A binder for this site has to satisfy mixed chemistry in a small space. The target, a helix-turn-helix protein from Posidoniimonas corsicana, presents charged and polar side chains on its helices, next to a loop of glycine, valine and proline with no side chain able to form a hydrogen bond. The binder is a nanobody, numbered sequentially along its chain rather than by an antibody scheme.

Target: MAREAEMDEQEAAFADKVRQLMQEQGKSQIELGEQMGVSQSAISNMLSRKCRPQRRTIDRAAEALGVPPTDLWPSYCSDDDSE

Starting nanobody: QVQLQESGGGLVQAGGSLRLSCAASGSISSIKAMGWYRQAPGKEREFVAGINRVGGTIYADSVKGRFTISRDNAKNTVYLQMNSLKPEDTAVYYCAVLDEGTRFYELRNAEAAAYWGQGTQVTVSS

Structure prediction before any mutation:
């Protein structure tokens, strides 16, 4: 329960930060999708906060938006979910 | 090894435009991102703009809205379109690259660059 609520908050923060950077850069969902190698619908799902982003997704978004991955997901440099 | 060839510098009046080019050759498959830096006399080299392999861009606050970086992947060439030039833009402009061991956001820090061009002079007169 508390762990799931904390994940929902981190997922919402991820989506909010990505949207903020897109707005600052004038970047559309189509453009971000092209830069991440995914469809616009995949970007829409990512921004809808429906699931925890995979490490690969965080990495690709950080690369496309030009920010450290920890700006999008503060625990990125920690061990993966195997712990 | 990566070789960088810069061109497009020159003298321009304030309010004018210039377009810089930087062509990369050599071990280009290792290039993660390319960027522009500038160094005015008596000042430290500062970041101007960067672009990565997927088209993501970052800009220094001082040039946002006036400068545009772009890339021609087929030619392994980056361009810096410089509009609304001001005397404070006067500097030697350097092209630089990151290799695969460095993340794109690190371009903001000149110490992260792996290879440098020789520089091209941009002079903006009032």
């Amino acid at each position: 329960m508390a762990r799931e609520a904390e994940m929902d908050e981190q997922e919402a923060a991820f989506a909010d930060k990505v949207r903020q950077l897109m707005q600052e850069q004038g970047k559309s969902q189509i453009e971000l999708g092209e830069q991440m190698g995914v469809s616009q619908s995949a970007i829409s799902n990512m921004l809808s906060r429906k699931c925890r982003p995979q490490r690969r997704t965080i990495d690709r978004a950080a690369e496309a938006l030009g920010v450290p991955p920890t700006d999008l997901w503060p625990s990125y440099c920690s061990d993966d979910d195997s712990e | 090894q990566v070789q960088l060839q810069e061109s497009g510098g020159g003298l321009v009046q304030a309010g004018g435009s210039l377009r810089l080019s930087c062509a990369a050759s050599g071990s280009i498959s290792s290039i993660k991102a390319m960027g522009w830096y500038r160094q005015a006399p008596g000042k430290e080299r500062e970041f101007v703009a960067g672009i990565n392999r997927v088209g993501g861009t970052i800009y220094a606050d001082s040039v946002k809205g006036r400068f545009t970086i772009s890339r021609d992947n087929a030619k392994n060439t980056v361009y810096l379109q410089m509009n609304s030039l001001k005397p404070e833009d006067t500097a030697v402009y350097y092209c630089a690259v990151l290799d695969e061991g460095t993340r794109f956001y690190e371009l903001r820090n000149a110490e992260a660059a792996a290879y440098w061009g020789q520089g091209t002079q941009v002079t903006v007169s009032s």

All structures and outcomes here are model predictions, and experiments might show something different.

At the start, the nanobody's CDR2 loop meets the target's Gln35, Glu63 and Gly66. Its CDR3 loop reaches Asp59, Glu63, the stretch from Gly66 to Pro69, and Tyr76. Each design is made from the template, meaning the best design so far, and is compared with it.

## Design 1: R103N

Arg103 in CDR3 forms a salt bridge with the target's Asp59, packs against Pro69 and hydrogen-bonds to Tyr76. Changing it to asparagine is predicted to diminish binding sharply. No reliable pose emerges, so the new contacts are unknown. Asparagine is short and neutral, and probably cannot replace either the charge or the reach of arginine.

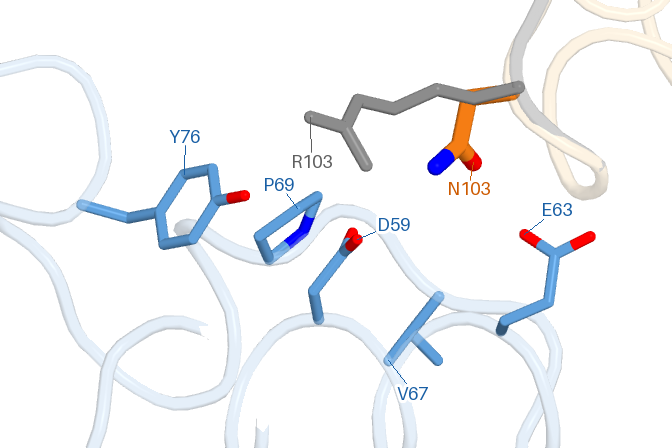
R103N overlaid on the template's pose near Asp59, Pro69 and Tyr76, with the old side chain gray, the new one orange and target residues blue. Dashes in these pictures mark polar contacts in a single prediction; the text follows the consensus of the predictions, so the two can differ.

## Design 2: K32S and N52G

Lys32 in CDR1 only grazes the target's Glu63, while Asn52 in CDR2 hydrogen-bonds to that residue's backbone. With serine and glycine in their places, the design scores far below the template, and its placement is uncertain. Losing the asparagine's hydrogen bond is a plausible cause, although the two mutations cannot be separated here.

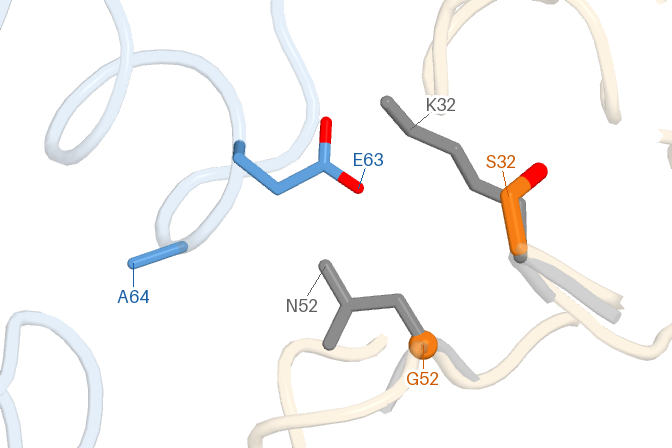
K32S and N52G overlaid on the template's pose, with the target's Glu63 and Ala64.

## Design 3: V54T

Val54 in CDR2 rests against the target's Gln35. Threonine keeps the branched shape but swaps a methyl group for a hydroxyl. The mutation is expected to hurt, and the complex cannot be modelled with confidence. Since size hardly changes, the likely lesson is that this contact prefers a nonpolar surface, even though glutamine is itself polar.

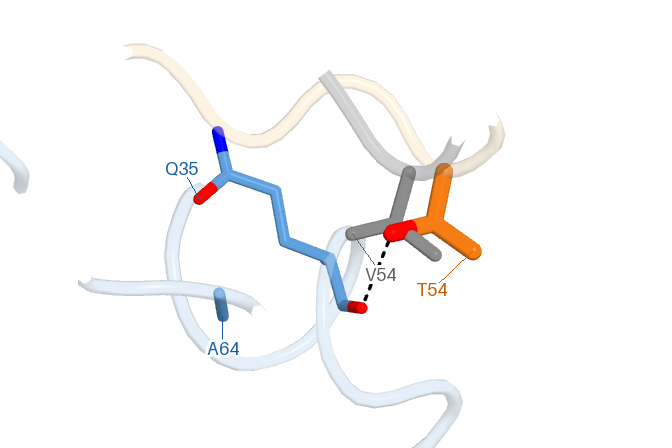
V54T beside the target's Gln35 and Ala64.

## Design 4: E106L

Glu106 in CDR3 has no persistent contact with the target. With leucine here, the nanobody is predicted to bind more tightly, and this design becomes the template. Leucine makes no lasting contact either, so the contacts do not explain the gain. Removing a negative charge may suit an acidic target, or the loop's shape may benefit, but both ideas are conjecture.

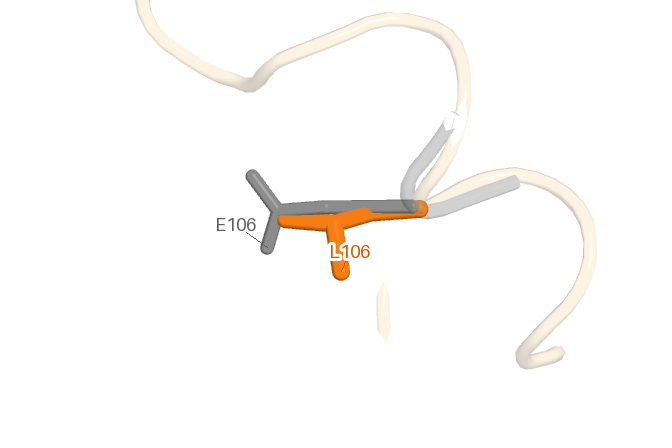
E106L, with no target residue near enough to be drawn.

## Design 5: R103N

Asparagine now replaces Arg103 in the template carrying Leu106, removing the side chain that engages the target's Asp59, Pro69 and Tyr76. The mutation is predicted to be strongly deleterious, and again no dependable pose is found. The same result in both backgrounds suggests that Leu106 cannot make up for the missing arginine.

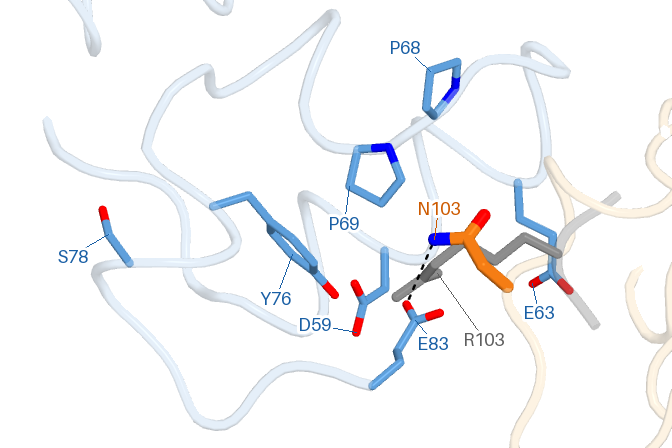
R103N with target residues including Asp59, Glu63, Pro69 and Tyr76.

## Design 6: Y105R

Tyr105 in CDR3 lies against Val67 and Pro68 of the target's loop. Arginine in its place scores far below the template and leaves the binding mode unresolved. Aromatic rings pack well against proline, and a flexible, charged side chain is probably a poor substitute on this nonpolar patch.

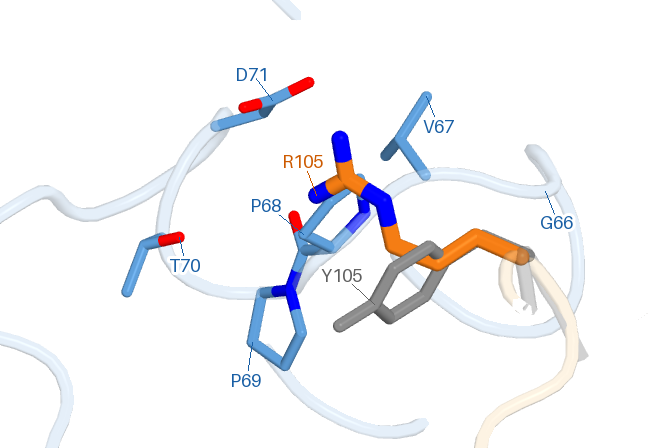
Y105R overlaid on the template's pose, along the target's Gly66 to Asp71.

## Design 7: F104E

Phe104 in CDR3 packs against the target's Glu63 and Gly66, and also makes a backbone hydrogen bond to Glu63. With glutamate here, the nanobody is predicted to bind much more weakly, and no convincing complex is obtained. The mutation removes a broad ring and would put a negative charge near Glu63, and either change could be costly.

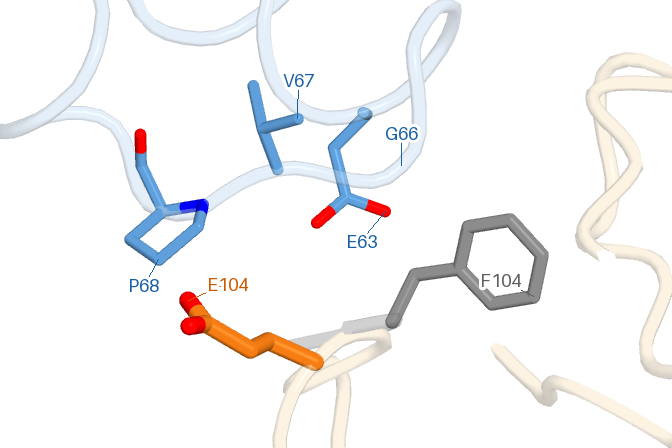
F104E overlaid on the template's pose, with the target's Glu63, Gly66, Val67 and Pro68.

## Design 8: N52A and V54P

Alanine replaces Asn52, which bonds to the target's Glu63 backbone, and proline replaces Val54, which touches Gln35. Together they are expected to hurt badly, and the pose is unreliable. Alanine's side chain cannot hydrogen-bond, and proline may distort CDR2 by restricting its backbone. Either or both could be responsible.

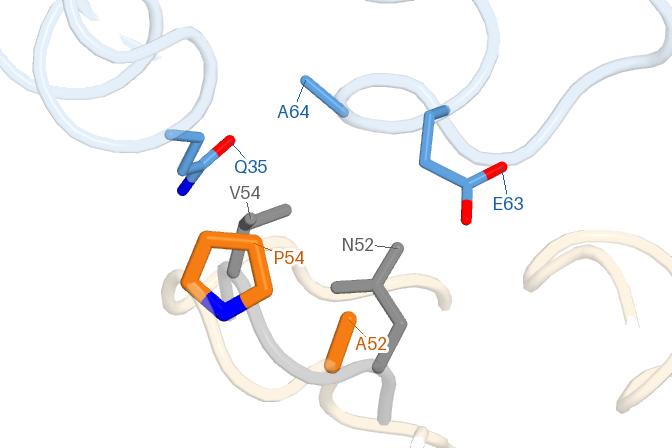
N52A and V54P near the target's Gln35, Glu63 and Ala64.

## Design 9: F104L

Leucine keeps position 104 hydrophobic, where phenylalanine covers the target's Glu63 and Gly66. The mutation is predicted to diminish binding greatly, with no well-defined pose. Hydrophobicity alone therefore seems insufficient. Glycine has no side chain to shield its backbone, and a flat ring may lie against it better than branched leucine can.

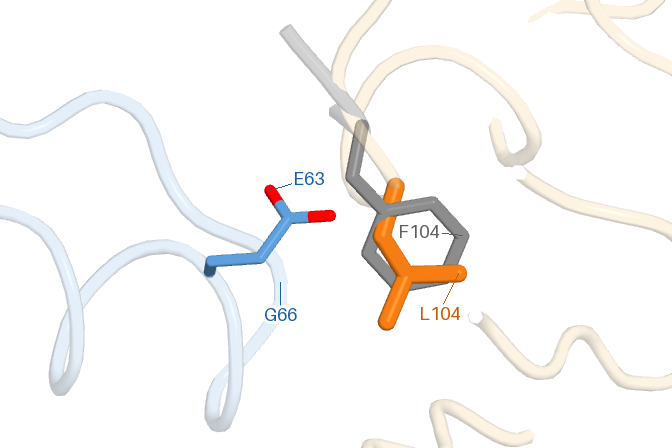
F104L beside the target's Glu63 and Gly66.

## Design 10: G56A

Gly56 in CDR2 makes only glancing contact with the target's Gln35 and Ala64. Alanine here is predicted to boost binding, and it joins Leu106 in the template. The new residue packs against Ala64, while the nanobody's Gly55 loses its backbone hydrogen bond to Gln35. The added methyl probably fills a small gap and may steady the loop, apparently outweighing the lost bond.

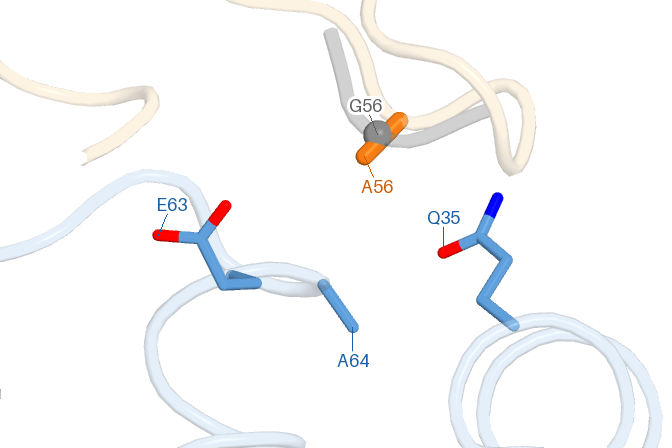
G56A with the target's Gln35, Glu63 and Ala64.

## Design 11: F104M and R108K

Methionine replaces Phe104, which sits on the target's Gly66 and makes a backbone hydrogen bond to Glu63. Lysine replaces Arg108 in CDR3, which hydrogen-bonds to the Gly66 backbone. This pair scores far below the template.

Met104 preserves both the backbone bond and the packing, but Lys108 finds no stable partner. A salt bridge that the template's Lys32 makes with Glu63 also disappears. The contacts suggest that positive charge alone cannot replace arginine's guanidinium group, though the loss of the phenylalanine ring may contribute too.

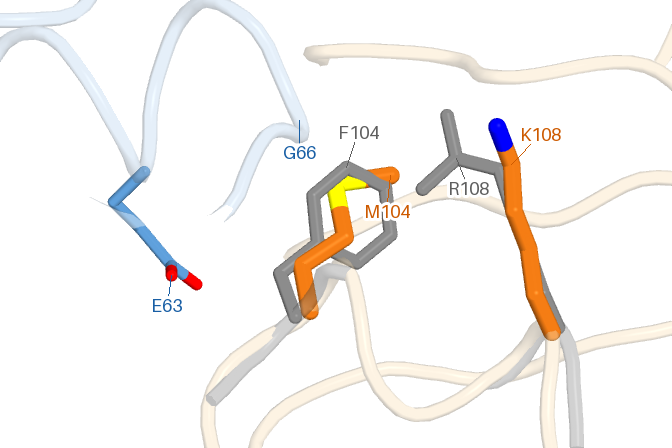
F104M and R108K near the target's Glu63 and Gly66.

## Design 12: V54Y

Tyrosine puts a large aromatic side chain where Val54 meets the target's Gln35. The mutation is predicted to be highly deleterious, and the nanobody cannot be placed reliably. The ring may be too bulky for this spot. Taken with the threonine result, this suggests a preference for something both compact and nonpolar.

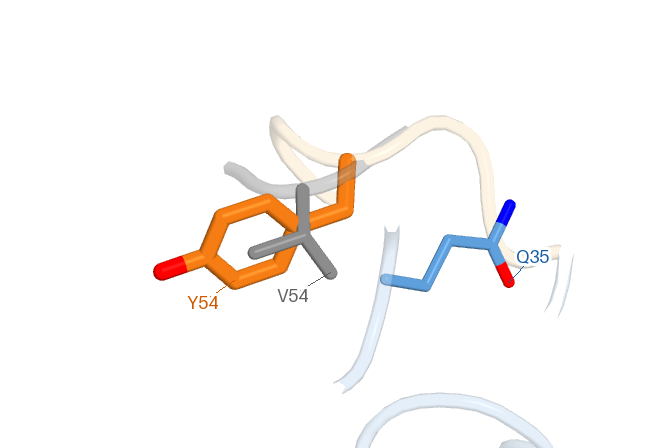
V54Y beside the target's Gln35.

## Design 13: N52R

Arginine replaces Asn52, the CDR2 residue that hydrogen-bonds to the target's Glu63 backbone. The design is predicted to bind more weakly than the template.

Arg52 packs against Glu63, forms a salt bridge with it and hydrogen-bonds to the Gln35 backbone. The nanobody's Tyr105 also gains contact with Gly66. These additions do not explain the decline, but the original bond to the Glu63 backbone is gone. A short, well-placed amide may be worth more than new contacts from a long, flexible side chain.

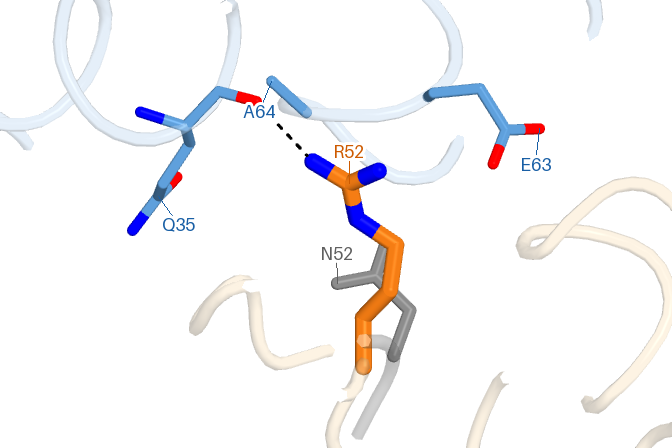
N52R with the target's Gln35, Glu63 and Ala64.

## Design 14: N52D

Aspartate nearly matches Asn52 in shape, but replaces the amide that bonds to the target's Glu63 backbone with a carboxylate. This is expected to hurt severely, and no trustworthy pose results. A carboxylate cannot donate a hydrogen bond to a backbone carbonyl, and it may also be repelled by the Glu63 side chain.

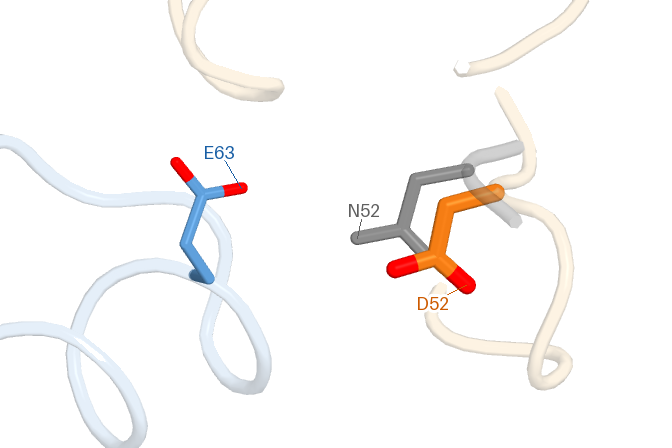
N52D beside the target's Glu63.

## Design 15: R108N

Arg108 hydrogen-bonds to the backbone of the target's Gly66. With asparagine there, the design scores far below the template and its docking is uncertain. Asparagine can donate hydrogen bonds but is probably too short to make this one. Since lysine also misses the contact, the position seems to need both arginine's length and its guanidinium group.

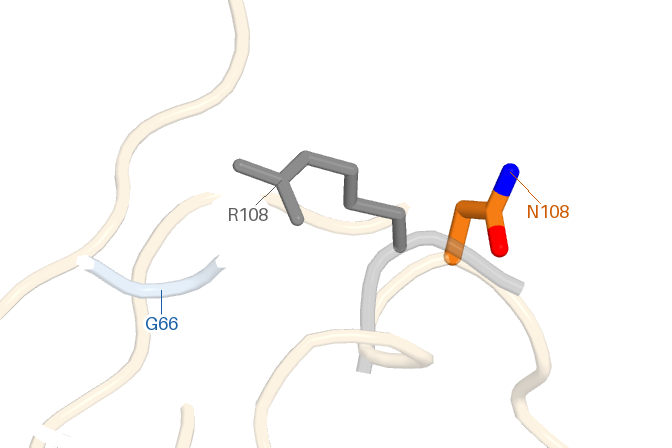
R108N near the target's Gly66.

## Design 16: K32G and G55F

In the template, Lys32 in CDR1 forms a salt bridge with the target's Glu63, and Gly55 in CDR2 only brushes Gln35. Changing them to glycine and phenylalanine, respectively, is predicted to be beneficial, and both mutations are kept.

Gly32 has no lasting target contact, and Phe55 still only skims Gln35. The contacts do not account for the gain, and neither mutation can be credited alone. The result does suggest that the Lys32 salt bridge is dispensable in this background.

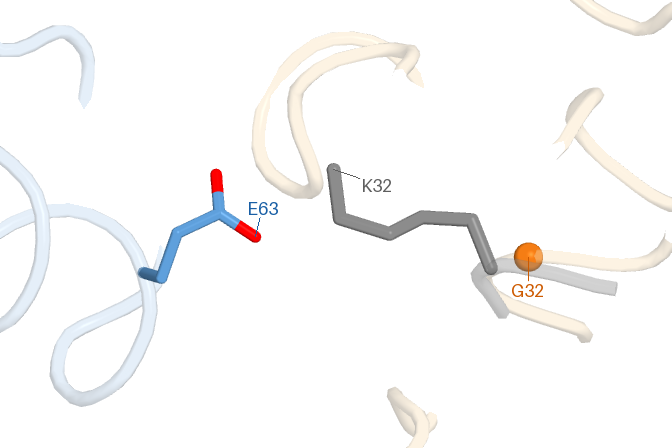
K32G with the target's Glu63.

## What this target wants

The best design overall is design 16, which carries K32G, G55F, G56A and E106L. It scores far above the starting nanobody, and its interface is predicted with confidence.

Final nanobody: QVQLQESGGGLVQAGGSLRLSCAASGSISSIGAMGWYRQAPGKEREFVAGINRVFATIYADSVKGRFTISRDNAKNTVYLQMNSLKPEDTAVYYCAVLDEGTRFYLLRNAEAAAYWGQGTQVTVSS

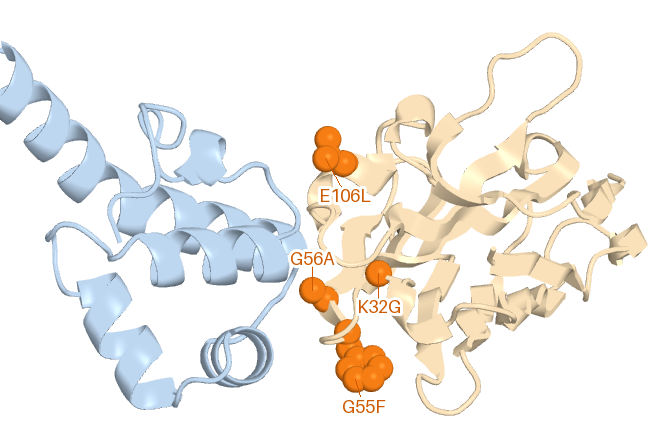
The whole final complex, with the target pale blue, the nanobody pale orange and the side chains that differ from the start shown as orange spheres.

In CDR3, the predictions favor arginine at 103, where it pairs with the target's Asp59 and reaches Pro69 and Tyr76, despite lying near the like-charged Arg55. They favor aromatic rings at the next two positions, with Phe104 over Glu63 and Gly66, and Tyr105 along Val67, Pro68 and Pro69. Arginine at 108 supplies the hydrogen bond to the Gly66 backbone.

In CDR2, they favor small, closely fitted side chains: Asn52 bonding to the Glu63 backbone, nonpolar Val54 against Gln35, and Ala56 against Ala64. The nanobody's Ile58 also packs on Gly66, but its preferences are untested. The predicted gains come from the margins of the interface, at positions 56 and 106 and the pair 32 and 55.

The predictions argue against shortening either arginine, giving up either aromatic ring, placing an acid at 52 or 104, or making position 54 polar or bulky. Overall, they favor preserving the close packing and the hydrogen bonds to the target's backbone over adding salt bridges to Glu63.